User: What surface of archaeal 50S ribosomal protein L30e does this minibinder cover?

Target: MVDVGRVLKTTLRDGKVVIGLKKVRNAINEGSAKMVVIARNCPQREKLQKAISDKGVSCYEYPGTGVDLGYICGKPFSISTFAVIDAGGTDILKLAKKKII

Starting binder: SDEEEKRVARRFLREVERLRRQGASPRTVLEVLRRYAGEFARLDATEDDPLVVIAQMAAWALIAGDERAYRAFARRARRLLRQ

Predicted complex (target, then binder):
Amino acid sequence: MVDVGRVLKTTLRDGKVVIGLKKVRNAINEGSAKMVVIARNCPQREKLQKAISDKGVSCYEYPGTGVDLGYICGKPFSISTFAVIDAGGTDILKLAKKKII
Amino acid sequence: SDEEEKRVARRFLREVERLRRQGASPRTVLEVLRRYAGEFARLDATEDDPLVVIAQMAAWALIAGDERAYRAFARRARRLLRQ
């Protein structure tokens, strides 16, 4: 059983991520995003999900709000979305559901 | 824009300070934090904006009942608003 909070936190510590809608969108377009994590109330959610799908990037939809996601990630600010550039040896990529292109 | 982010942050800090003076519950402060976090997210004003980060740290300190941390973060955020 995967502890989602621990996996998210350790990925931010040991891996390489970009945080925020603008940076995530750029990482998707550049092809550097291995996976995208999206909070329930992420702004422009449908547009972001389409970009993810169009590029064949994996996605994890975190069931909490951006405040909840920031908190579980050990950050003192909200996180609407972040992209994983390098998982840093964590199991975060196992959270994603496969996308069929 | 930077100016829109400052206006939102200023409004947020004023409301959090008002809640502090009123003795509002942590739940009430958290509700306000969630509302303003949504506004900051629409502006993409998150990790890279020290004003937005520190303002949210002030609200979290208040939720935790840490008065000393709250005052420090709020002071720092207000200083950033003047720049």

Expert: It covers the target's helical patch at V67, D68 and Y71, the loop around P76 to S78, and regions near L21 and P43. All structures and binding effects here are computed predictions, not measurements.

User: Binder L33 rests on target V67, while binder D44 touches target L21 and hydrogen-bonds to the L21 and K22 backbone. Is binding worse or better with L33→V and D44→A?

Expert: Worse, by prediction, with no reliable pose. Shortening both side chains may sacrifice packing and hydrogen bonds.

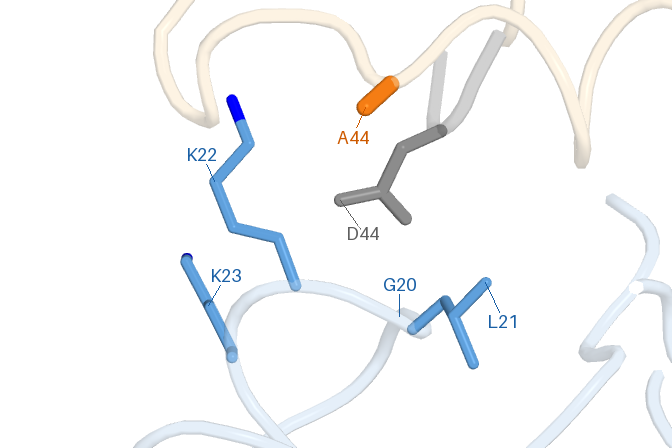
D44→A overlaid on the earlier pose near target L21 and K22, with the old side chain gray, the new orange and target residues blue. The close-ups each come from a single predicted structure, whose polar contacts are dashed; some don't hold up in repeat predictions, and the text doesn't count them.

User: Binder L30 grazes target V67. Would L30→F be preferred over the starting design?

Expert: No, the start is predicted to bind better. The variant's placement is uncertain, so contacts offer no explanation.

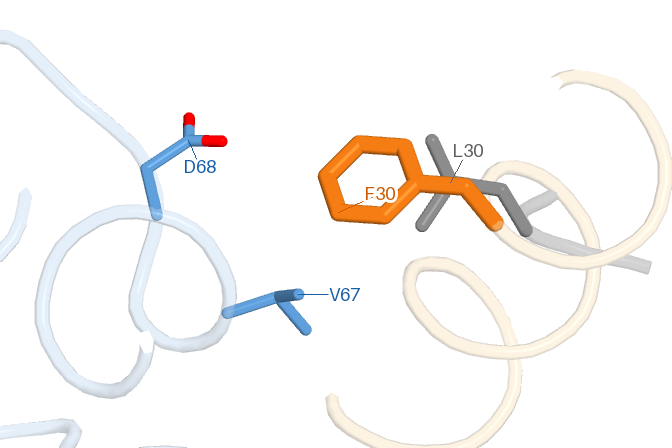
L30→F beside target V67 and D68.

User: Binder A37 lightly touches target V67 and S78. After A37→K, how well does it bind?

Expert: Probably far less well, and no convincing pose is predicted. A long, charged lysine may not fit here.

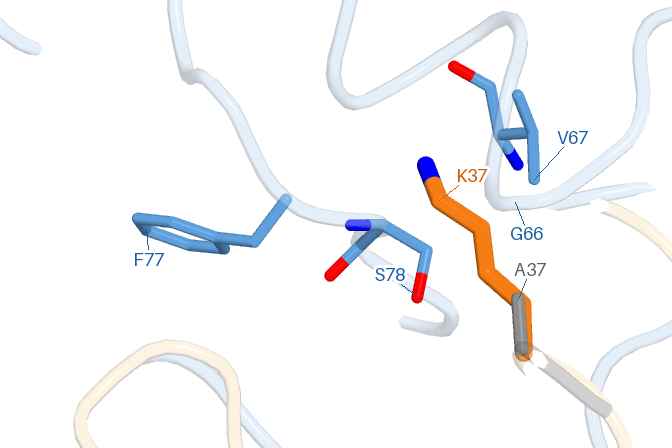
A37→K overlaid on the earlier pose near target V67 and S78.

User: Binder Q56 touches target F77 and hydrogen-bonds to the S78 backbone; binder W60 lies against target V67, Y71 and P76. Which way does binding move with Q56→H and W60→L?

Expert: Sharply downward in the prediction, without a settled pose. Losing the aromatic surface may matter, though either substitution could be responsible.

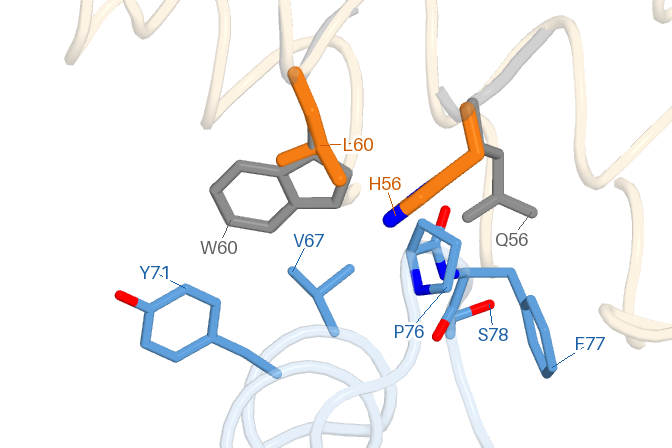
W60→L and Q56→H overlaid on the earlier pose near target Y71, P76 and F77.

User: Binder L30 grazes target V67, binder D44 holds target L21 and K22, and binder F40 has no steady target contact. Do L30→F, F40→W and D44→E make a better or worse binder?

Expert: A better one, as modelled, and it becomes the best design so far. F30 packs against target V67, E44 meets target P43 and hydrogen-bonds to Q44, and W40 makes no lasting contact. Binder T46 also reaches target P43, and binder E47 bonds to the target's G20 and T81 backbone. Since L30→F alone fares worse, the gain seems to need one or both companions, perhaps through repositioning of the binder's loop.

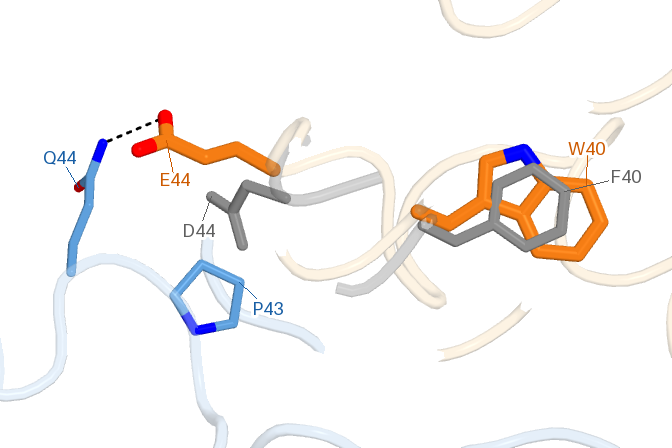
D44→E and F40→W with target P43 and Q44, the old binder overlaid on the new pose.

User: Binder W60, in helix 3, now touches target Y71 and P76. Is binding worse or better with W60→F?

Expert: Predicted binding is better, so this carries forward. F60 keeps those partners and adds target F77, while binder F30 gains target Y71. The smaller ring probably fits this hydrophobic patch more snugly.

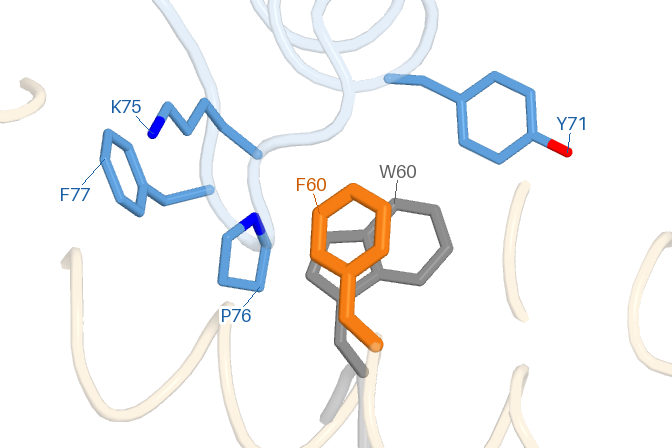
W60→F among target Y71, P76 and F77.

User: Binder L33, D48 and V53 touch target V67, K22 and F77, respectively. Would L33→F, D48→E and V53→M be preferred over the best design so far?

Expert: No, predicted binding is far worse. F33 and M53 keep the same partners, and E48 bonds to the target's K22 and K23 backbone. Binder E47 gains target S78 but loses G20. The larger side chains may disturb the fit, though the contacts don't explain so large a drop.

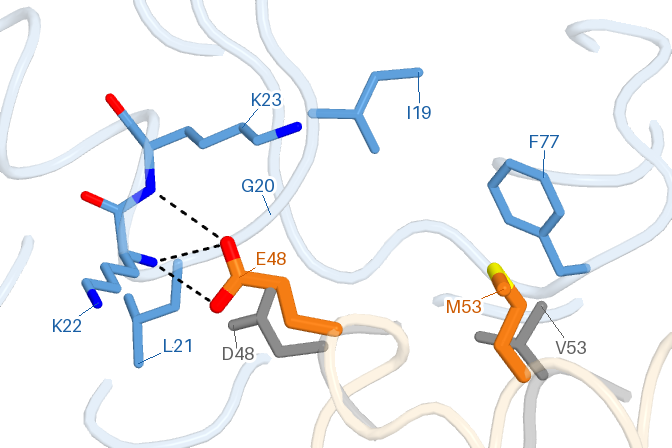
D48→E and V53→M with target K22, K23 and F77.

User: Binder T46 sits against target P43, and binder V53 against target F77. How well does it bind after T46→Y and V53→Y?

Expert: Probably much less well, with no dependable pose computed. Two bulky rings may crowd the interface.

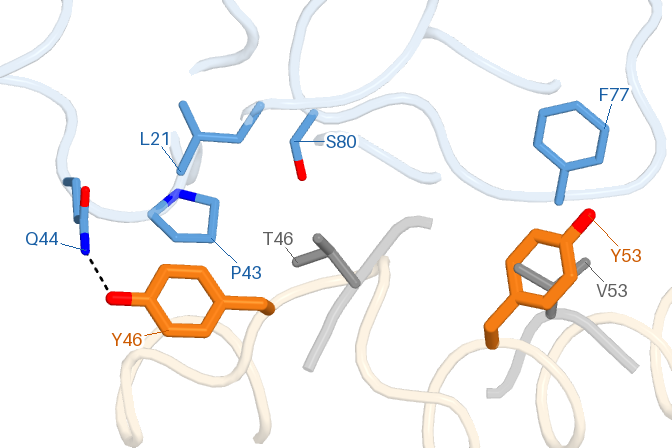
T46→Y and V53→Y with target P43 and F77.

User: Binder A37 touches target V67, and binder Q56 touches target F77 and hydrogen-bonds to S78. Binder Q22 and L80 lack steady target contacts. Which way does binding move with Q22→R, A37→G, Q56→E and L80→M?

Expert: Upward, by prediction, so all four stay. G37 only brushes target N41 and V67. E56 keeps the bonds to target S78 and packs there instead of on F77, while R22 and M80 remain off the interface. No single substitution can take the credit.

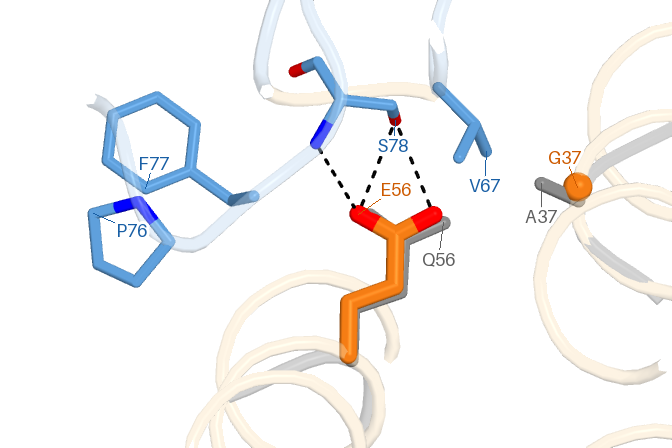
Q56→E and A37→G with target V67, F77 and S78.

User: Binder A41 grazes target N41 and P43. Binder E47 lies against target I19, G20, I79 and S80, hydrogen-bonding to G20, S80 and T81. Do A41→S and E47→F make a better or worse binder?

Expert: A worse one, as computed. S41 bonds to the target's N41 backbone, but F47 retains only packing against target G20. Phenylalanine cannot replace the carboxylate's hydrogen bonds, which is the likely cost.

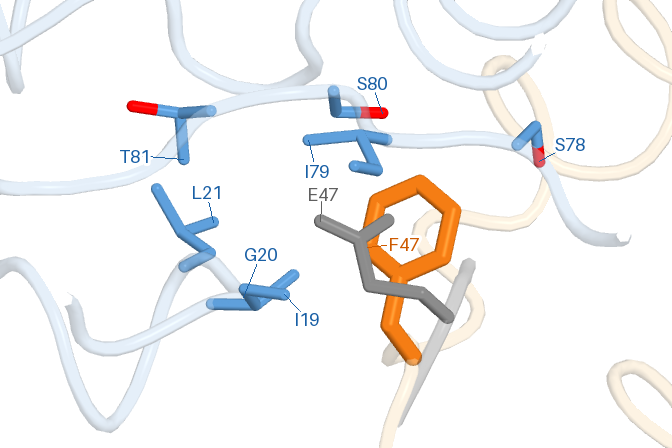
E47→F near target G20, S80 and T81.

User: Neither binder V8 nor R42 now contacts the target steadily. Is binding worse or better with V8→S and R42→A?

Expert: Better in the prediction, giving a new best design so far. Neither new residue engages the target, and binder V53 loses target F77, so contacts don't explain the gain.

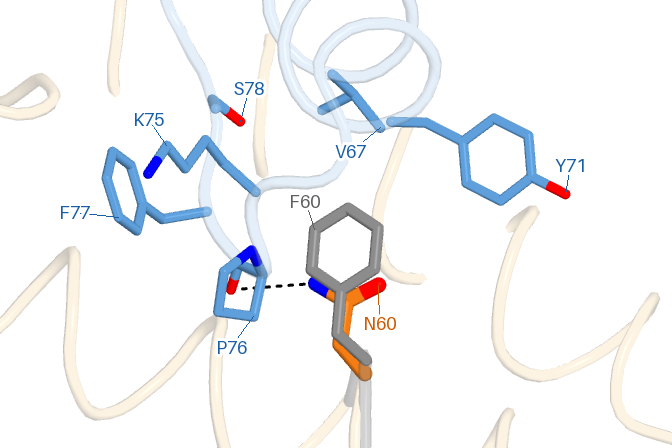
F60→N near target Y71, P76 and F77.

User: Before that V8→S and R42→A design comes another, compared with the design that still has V8 and R42. There, binder A41 grazes target N41 and P43, and binder F60 covers target Y71, P76 and F77. Would A41→I and F60→N be preferred?

Expert: No, they are predicted to bind far worse. I41 packs against target N41 and P43. N60 touches target P76 and bonds to its backbone but loses Y71 and F77, suggesting that a polar contact cannot replace the ring. Both are dropped, and it is V8→S and R42→A that then carry forward.

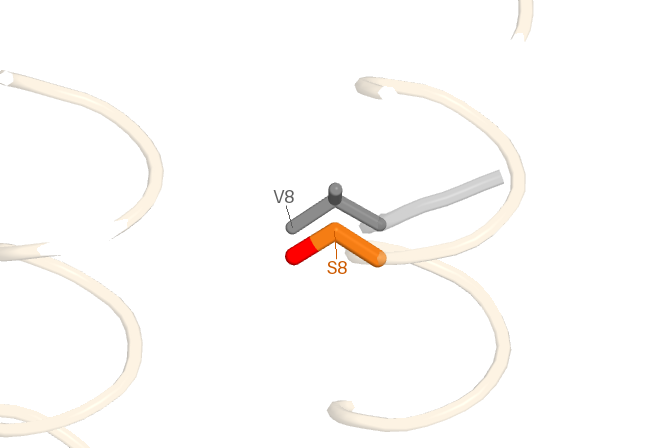
V8→S, with no target residue close enough to draw.

User: Binder R34 forms a salt bridge with target D68. Binder A41 grazes target N41 and P43, while binder T46 and D48 touch target P43 and K22, respectively. How well does it bind after R34→Y, A41→M, T46→Q and D48→E?

Expert: Probably less well, by prediction. Y34 hydrogen-bonds to target D68 and M41 packs against target N41, P43 and S80, but Q46 and E48 hardly reach the target. Binder E47 also loses its bonds to target S80. Those losses and the missing salt bridge may outweigh the added packing.

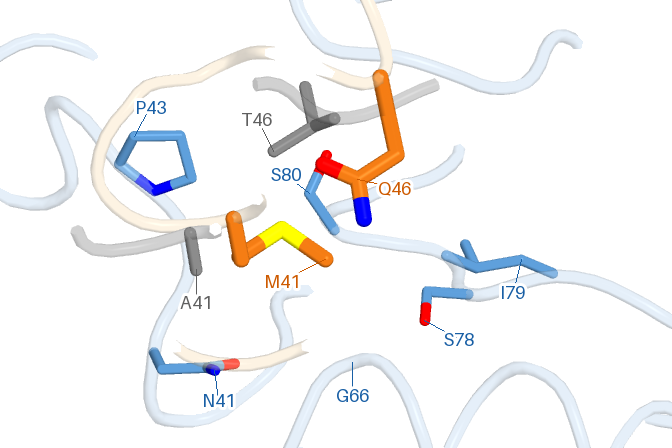
A41→M and T46→Q near target N41, P43 and S80.

User: Binder F60 rests on target Y71, P76 and F77. Which way does binding move with F60→I?

Expert: Steeply downward, as modelled, with no trustworthy pose. Hydrophobicity alone seems insufficient; a flat ring probably suits these proline and aromatic partners better.

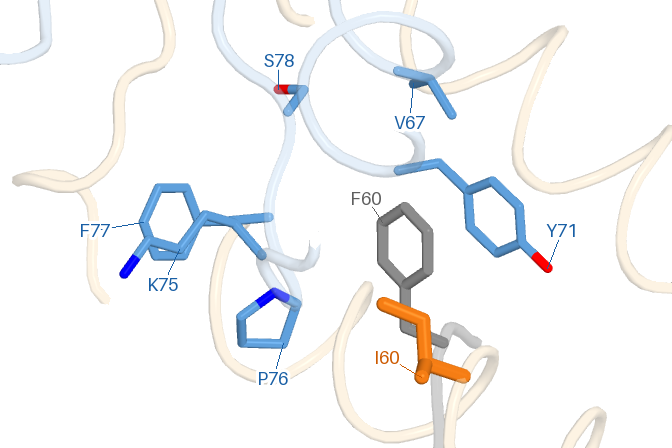
F60→I near target Y71, P76 and F77.

User: Binder L33 touches target V67, binder R34 pairs with target D68, and binder E44 meets target P43 and Q44. Do L33→R, R34→M and E44→K make a better or worse binder?

Expert: A far worse one is predicted, with no clear placement. Charge against valine, a lost salt bridge and a reversed loop charge could each contribute.

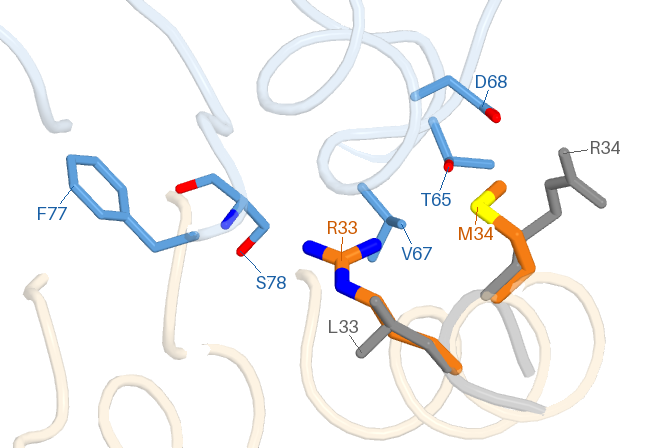
R34→M and L33→R overlaid on the earlier pose near target V67 and D68.

User: Binder F30 covers target V67 and Y71, binder R34 pairs with target D68, and binder E47 bonds to target S80 and T81. Is binding worse or better with F30→L, R34→Y and E47→D?

Expert: Much worse in the prediction, and the pose is unresolved. Aspartate may be too short for those bonds, while the other substitutions remove a ring and a salt bridge.

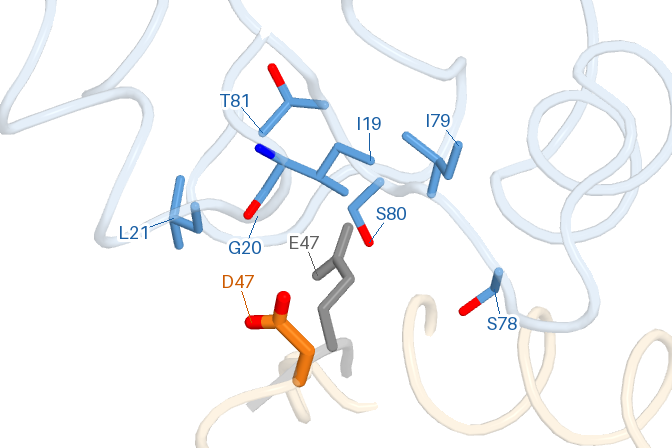
E47→D near target G20, S80 and T81.

User: Which design is best overall, and what does this target want?

Expert: The best carries V8→S, Q22→R, L30→F, A37→G, F40→W, R42→A, D44→E, Q56→E, W60→F and L80→M. It is predicted to bind far better than the start, with a confidently modelled interface.

Final binder: SDEEEKRSARRFLREVERLRRRGASPRTVFEVLRRYGGEWAALEATEDDPLVVIAEMAAFALIAGDERAYRAFARRARRMLRQ

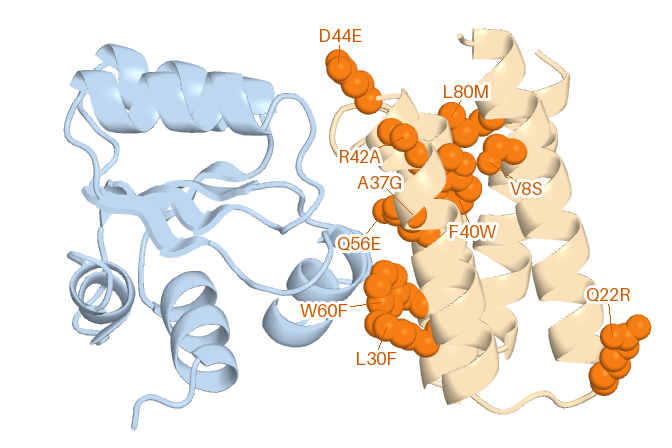
The final complex, with the target pale blue, the binder pale orange and side chains that differ from the start as orange spheres.

The predictions favor hydrophobic cover of target V67, Y71, P76 and F77 by binder F30, L33, M57 and F60. The clearest evidence is at binder position 60, where phenylalanine beats tryptophan and isoleucine does far worse.

Around that patch, they favor polar partners: binder R34 for target D68, and glutamates at binder positions 44, 47 and 56 for target Q44, S80/T81 and S78, respectively. Binder T46 and D48 add compact contacts with target P43 and K22. These preferences are less certain because they come from combined substitutions.

They also favor keeping binder position 37 small and avoiding added bulk at 46 and 53. Extra contacts do not ensure better predicted binding, especially when they come with the loss of the binder's F60 ring or E47 hydrogen bonds.